The binder covers a largely helical patch of acyl carrier protein, where exposed leucine and valine side chains lie among serines and acidic residues.

Target sequence: MSAMLEQLKDILVNKLKVTPDQVVPEATHEDLELDSLAVVELSLVLEQELGIRISDDELLEAPTIGDMVALMDERSAKV

The starting design is a minibinder of 67 residues: DLPEYKRKLRKLKELHVEHEAEIKRMERDGVPESGGEAARAAYRKTVADHEKIGELIASLEKVIAAQ

Predicted structure:
Amino acid sequence: MSAMLEQLKDILVNKLKVTPDQVVPEATHEDLELDSLAVVELSLVLEQELGIRISDDELLEAPTIGDMVALMDERSAKV
Amino acid sequence: DLPEYKRKLRKLKELHVEHEAEIKRMERDGVPESGGEAARAAYRKTVADHEKIGELIASLEKVIAAQ
Repeated sequence: MSAMLEQLKDILVNKLKVTPDQVVPEATHEDLELDSLAVVELSLVLEQELGIRISDDELLEAPTIGDMVALMDERSAKV
Repeated sequence: DLPEYKRKLRKLKELHVEHEAEIKRMERDGVPESGGEAARAAYRKTVADHEKIGELIASLEKVIAAQ
């Protein structure tokens, strides 16, 4: 399990009230019942807590949680 | 990134107005007092989301002001 996936899972569960067992790499926004408000909040939390700049539009375009983690890994490496 | 923060703020303000209108509609329809459980649950969620959007707007306005 990647450290970034664990960090994303913590945010989803603690801030956005996602069910922990549903946070798997193949899960989609629909699987997790994430609406556009949740995605905007996620974008802000990622920047504020992890220093990772990913827009809510980019998060919405990622098909799965695994793709979001890939974006997070890519953007964190540019620090 | 200031342009990105301003875009998010605009989107949040639009959502805030939309949720406020929905709350007022539900209240006119009597949902909080006499609605079924599903309708009352939707009302409570809409009210909670409206409050969260307000908090995010305030937080983002502070970030923008610090730029």

All structures and outcomes here are computed predictions, and none has been measured in an experiment. Each step alters the working design, the best variant up to that point.

Step 1. Lys52, on the binder's second helix, rests against target Glu41 and forms a salt bridge with it. What follows from changing Lys52 to His?

Result: Predicted affinity is much higher, and the change is kept. His52 stays against Glu41 and hydrogen-bonds to it, while binder Tyr5 gains contact with target Leu44. The ring may fit this spot better than a flexible lysine, though several distant contacts shift too.

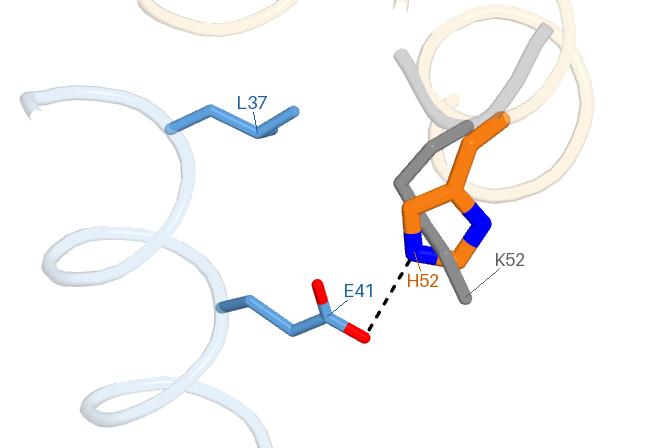
Lys52 to His, with the old side chain in gray, the new one in orange and target Leu37 and Glu41 in blue. Here and below, any dashes link polar atoms that lie close in one sampled model; the text goes by what most predictions agree on, which may be fewer bonds.

Step 2. Binder Asp1 makes a backbone hydrogen bond to target Glu47, with their negative charges close together. Lys8, on the first helix, touches target Ser43 and Leu44, hydrogen-bonding to the serine. How do Asp1 to Ser and Lys8 to Arg fare together?

Result: The pair gives a better predicted binder and is carried forward. Ser1 keeps the backbone bond and meets target Arg53. Arg8 adds a bond to the Ser43 backbone and a salt bridge with Glu47. Both reduced repulsion and new pairing could contribute.

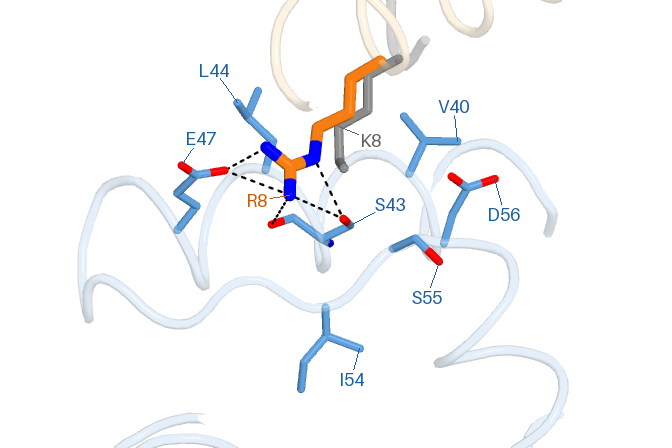
Lys8 to Arg, near target Ser43, Leu44 and Glu47.

Step 3. Leu15, on the binder's first helix, lies against target Ser36 and Leu37. What does Leu15 to Glu do?

Result: It is predicted to destabilize the complex greatly, so Leu15 stays. The binder can no longer be placed reliably, probably because a charged group is ill suited to covering a leucine on an acidic surface.

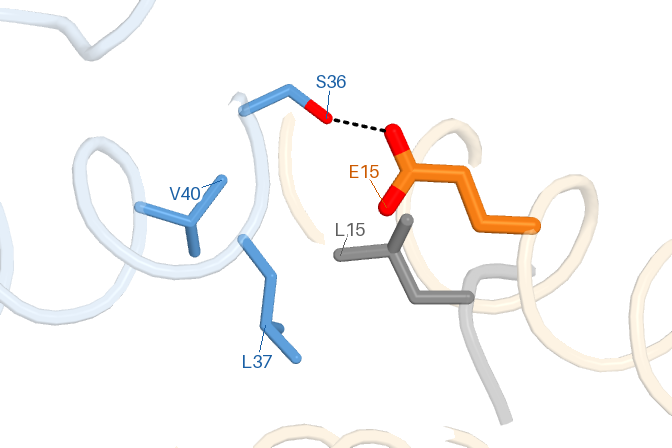
Leu15 to Glu, beside target Ser36, Leu37 and Val40.

Step 4. Binder Ile53 also touches target Leu37, from the second helix. What is the effect of Ile53 to Tyr?

Result: The variant is a far poorer predicted binder and is dropped. No dependable bound arrangement emerges, which suggests that the large ring cannot reproduce isoleucine's fit.

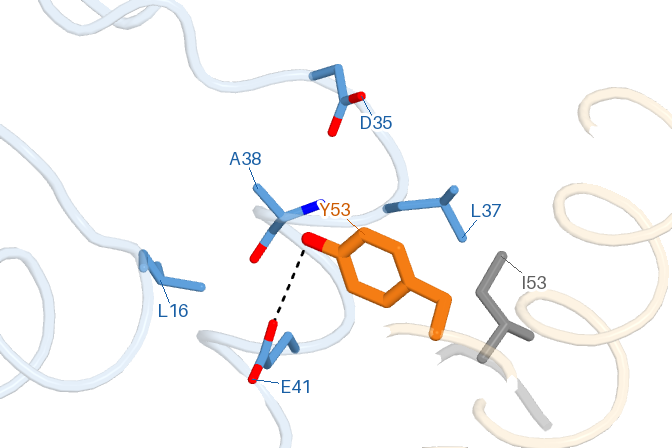
Ile53 to Tyr, with target Asp35, Leu37, Ala38 and Glu41.

Step 5. One turn along, binder Leu56 leans on target Glu41. How does Leu56 to His compare?

Result: Predicted affinity is much lower, and leucine remains. The binder's position becomes uncertain. A polar ring may pack badly here, even next to an acidic residue.

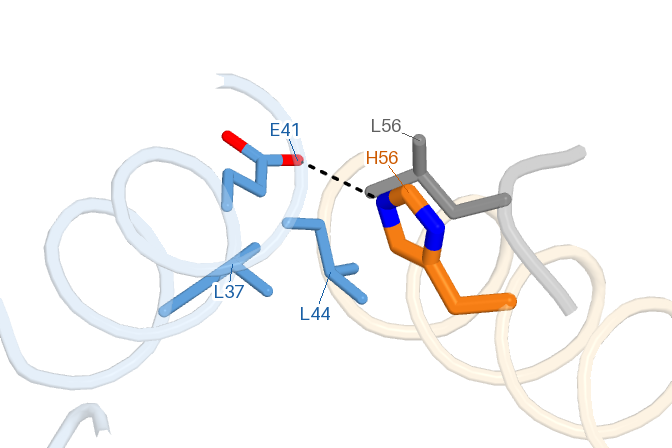
Leu56 to His, near target Leu37, Glu41 and Leu44.

Step 6. Binder Arg8 hydrogen-bonds to target Ser43, lies along Leu44 and pairs with Glu47. What happens with Arg8 to Asn?

Result: This is a poorer predicted binder, so Arg8 is retained. Asn8 only grazes target Val40, Ser43 and Leu44, and seems too short to replace arginine's bonds. New salt bridges from binder Lys11 to target Asp56 and Asp57 do not make up the difference.

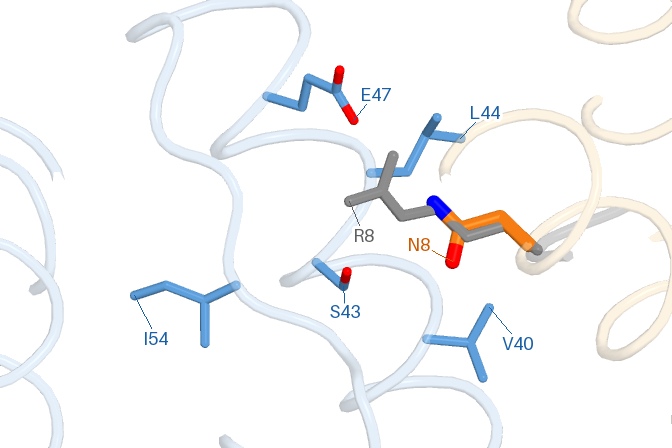
Arg8 to Asn, with target Val40, Ser43, Leu44 and Glu47.

Step 7. At the binder's tip, Ser1 touches target Arg53 and has a backbone bond to Glu47. What comes of Ser1 to Tyr?

Result: The change is predicted to destabilize the complex severely and is discarded. Tyr1 keeps the backbone bond but loses Arg53. A small residue may fit better, although this loss alone hardly explains so large an effect.

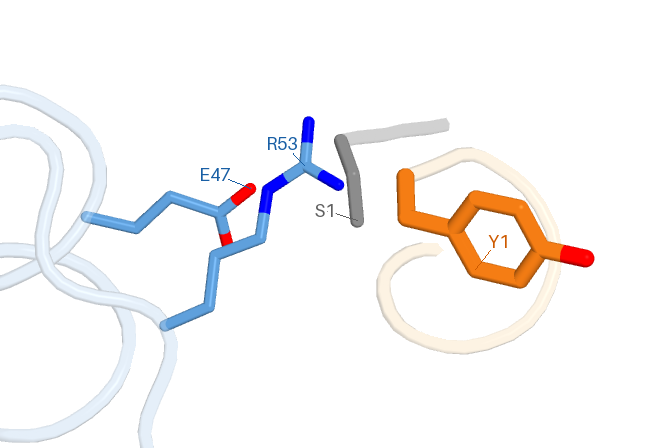
Ser1 to Tyr, beside target Glu47 and Arg53.

Step 8. Binder Ile53 sits against target Leu37. What if the change is Ile53 to Leu?

Result: Predicted affinity is far lower, and isoleucine stays. Leu53 still touches Leu37, so the contacts do not explain the drop. Since tyrosine also fares badly, isoleucine's particular branching may matter.

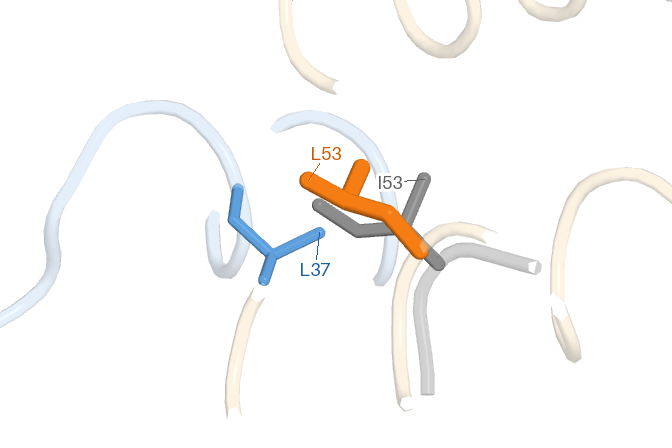
Ile53 to Leu, next to target Leu37.

Step 9. Glu4, on the binder's first helix, only brushes target Glu47 and Ser55. How does Glu4 to Met fare?

Result: It is predicted to stabilize the complex and joins the working design. Met4 settles against target Arg53 and Ser55. The gain plausibly comes from added packing and one less negative charge facing an acidic target.

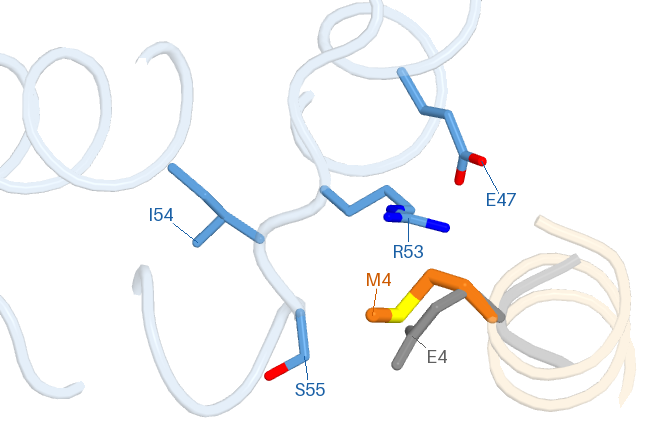
Glu4 to Met, with target Glu47, Arg53, Ile54 and Ser55.

Step 10. On the binder's second helix, His52 touches and hydrogen-bonds to target Glu41, while binder Glu55 has no lasting target contact. What do His52 to Arg and Glu55 to Asp do together?

Result: Predicted affinity is about the same, and neither change is adopted. Arg52 forms a salt bridge with Glu41, and Asp55 finds no regular partner. One favorable interaction may simply replace another.

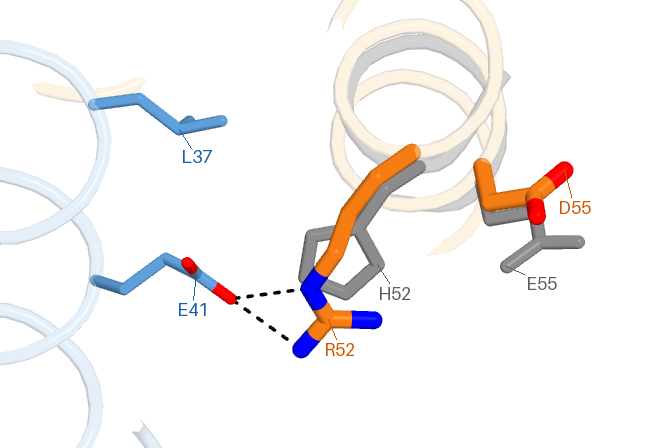
His52 to Arg and Glu55 to Asp, with target Leu37 and Glu41.

Step 11. Binder Arg8 bonds to target Ser43 and Glu47, and both it and binder Leu12, one turn away, touch target Val40. What follows from Arg8 to Phe with Leu12 to Met?

Result: A much poorer predicted binder emerges and is set aside. Phe8 covers target Val40, Ser43 and Leu44, and Met12 reaches Leu37 as well as Val40. Losing arginine's polar bonds is a likely cost, but the two changes cannot be judged separately.

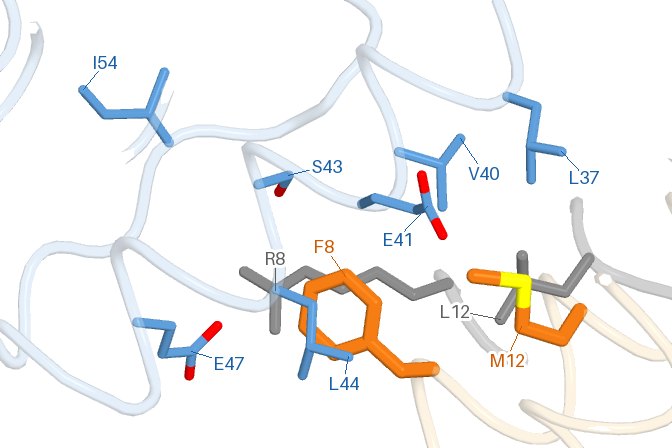
Arg8 to Phe and Leu12 to Met, near target Leu37, Val40, Ser43 and Glu47.

Step 12. With Met4 now in the binder, Arg8 spans target Val40, Ser43, Leu44 and Glu47. How does Arg8 to Asn fare in this setting?

Result: Predicted affinity is again lower, so arginine stays. Asn8 rests on Val40 and Leu44, and binder Lys11 pairs with target Asp56 and Asp57. The missing bonds to Ser43 and Glu47 apparently matter more.

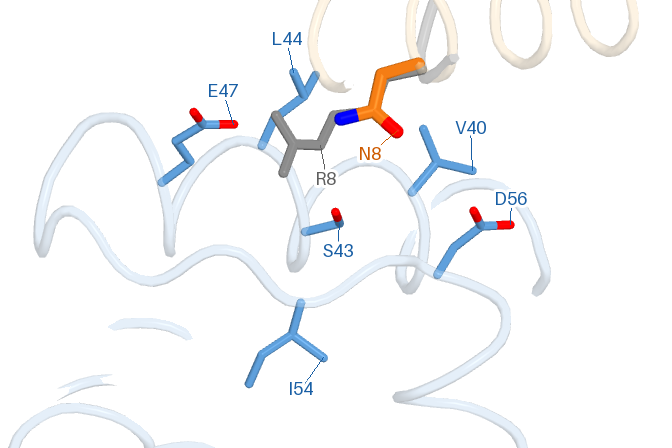
Arg8 to Asn, with target Val40, Leu44, Glu47 and Asp56.

Step 13. Tyr5, on the binder's first helix, lies across target Leu44, Glu47 and Gln48, while binder Arg8 holds target Ser43 and Glu47. What is the effect of Tyr5 to Arg plus Arg8 to Asn?

Result: The pair is predicted to destabilize the complex and is not kept. Arg5 forms a salt bridge with Glu47 but loses the ring's packing, and Asn8 touches only target Val40 and Leu44. Asn8 is unfavorable alone, so the share due to Arg5 is unclear.

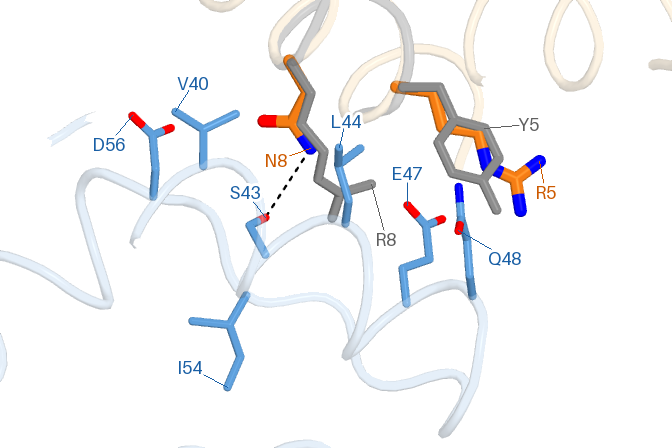
Tyr5 to Arg and Arg8 to Asn, near target Ser43, Leu44, Glu47 and Gln48.

Step 14. Lys11, on the binder's first helix, contacts target Val40. What does Lys11 to Arg do?

Result: Predicted affinity is essentially unchanged, and lysine remains. Arg11 keeps that contact and adds salt bridges with target Asp56 and Asp57. Such pairs may bring little net gain where water competes for the charges.

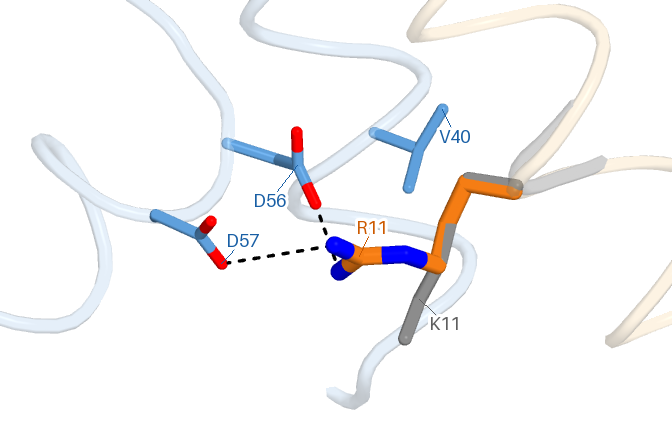
Lys11 to Arg, beside target Val40, Asp56 and Asp57.

Step 15. Binder Leu56 rests on target Glu41. What happens with Leu56 to Tyr?

Result: The variant is a far poorer predicted binder and is dropped. As with histidine, no reliable placement is found, suggesting that this position accommodates an aliphatic chain better than a ring bearing polar atoms.

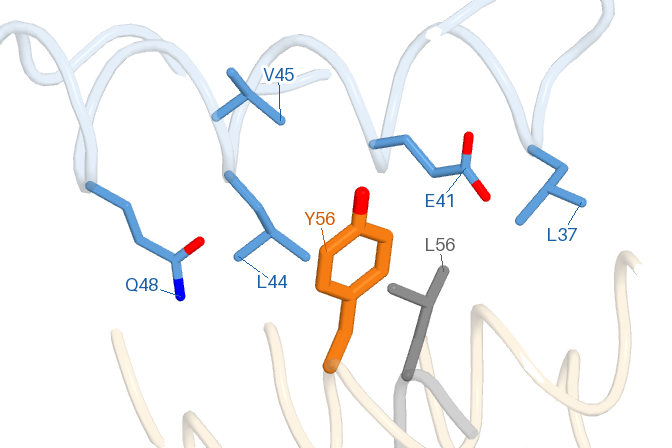
Leu56 to Tyr, with target Glu41, Leu44, Val45 and Gln48.

Step 16. Binder His52 lies against target Glu41 and hydrogen-bonds to it. How does His52 to Asp compare?

Result: Predicted affinity is much lower, so histidine stays. Asp52 makes no lasting target contact, and binder Arg7 loses its salt bridge with target Asp56. The short acid is probably repelled by Glu41.

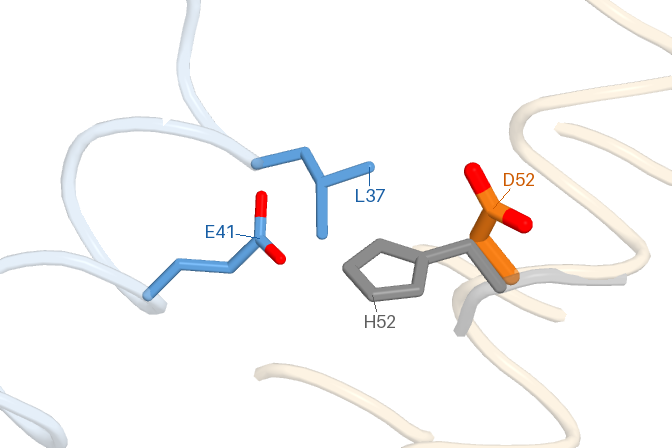
His52 to Asp, near target Leu37 and Glu41.

Step 17. Arg7, on the binder's first helix, touches target Ser55 and forms salt bridges with Asp56 and Asp57. What comes of Arg7 to Pro?

Result: It is predicted to destabilize the complex greatly and is rejected. Pro7 has no stable hold on the target, and binder Arg8 loses packing against target Val40 and Glu47. Besides removing a charge, proline may distort the helix.

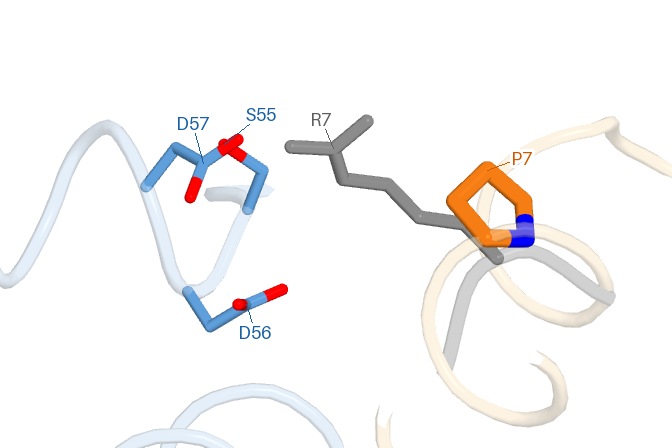
Arg7 to Pro, beside target Ser55, Asp56 and Asp57.

The best design overall carries Asp1 to Ser, Glu4 to Met, Lys8 to Arg and Lys52 to His. It is a far better predicted binder than the start, with a confidently modelled interface.

Final sequence: SLPMYKRRLRKLKELHVEHEAEIKRMERDGVPESGGEAARAAYRKTVADHEHIGELIASLEKVIAAQ

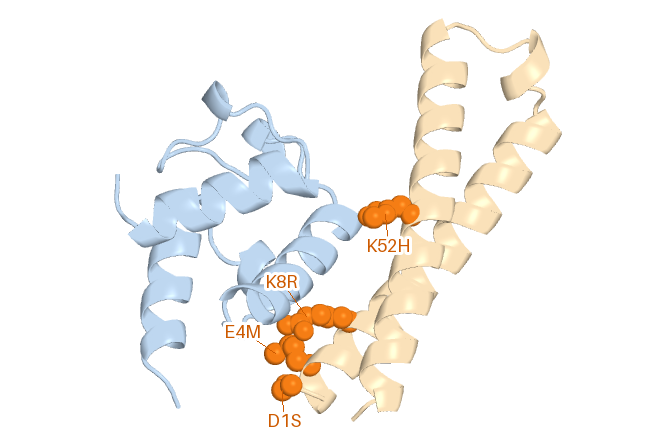
The final complex, with the target in pale blue, the binder in pale orange and side chains that differ from the start as orange spheres.

Against this target, the predictions favor closely fitted aliphatic side chains around its Leu37 and Glu41, supplied by binder Leu15, Ile53 and Leu56. They also favor partners for its polar groups: binder Arg8 for target Ser43 and Glu47, binder Arg7 for target Asp56 and Asp57, and binder His52, or perhaps arginine there, for target Glu41. Near target Arg53, they prefer a small Ser1 and a nonpolar Met4 on the binder.

They disfavor acids at binder positions 4, 15 and 52, tyrosine at 1, 53 and 56, histidine at 56, asparagine at 8 and proline at 7. Even leucine in place of Ile53 sharply lowers predicted affinity, while extra salt bridges at position 11 bring no clear gain.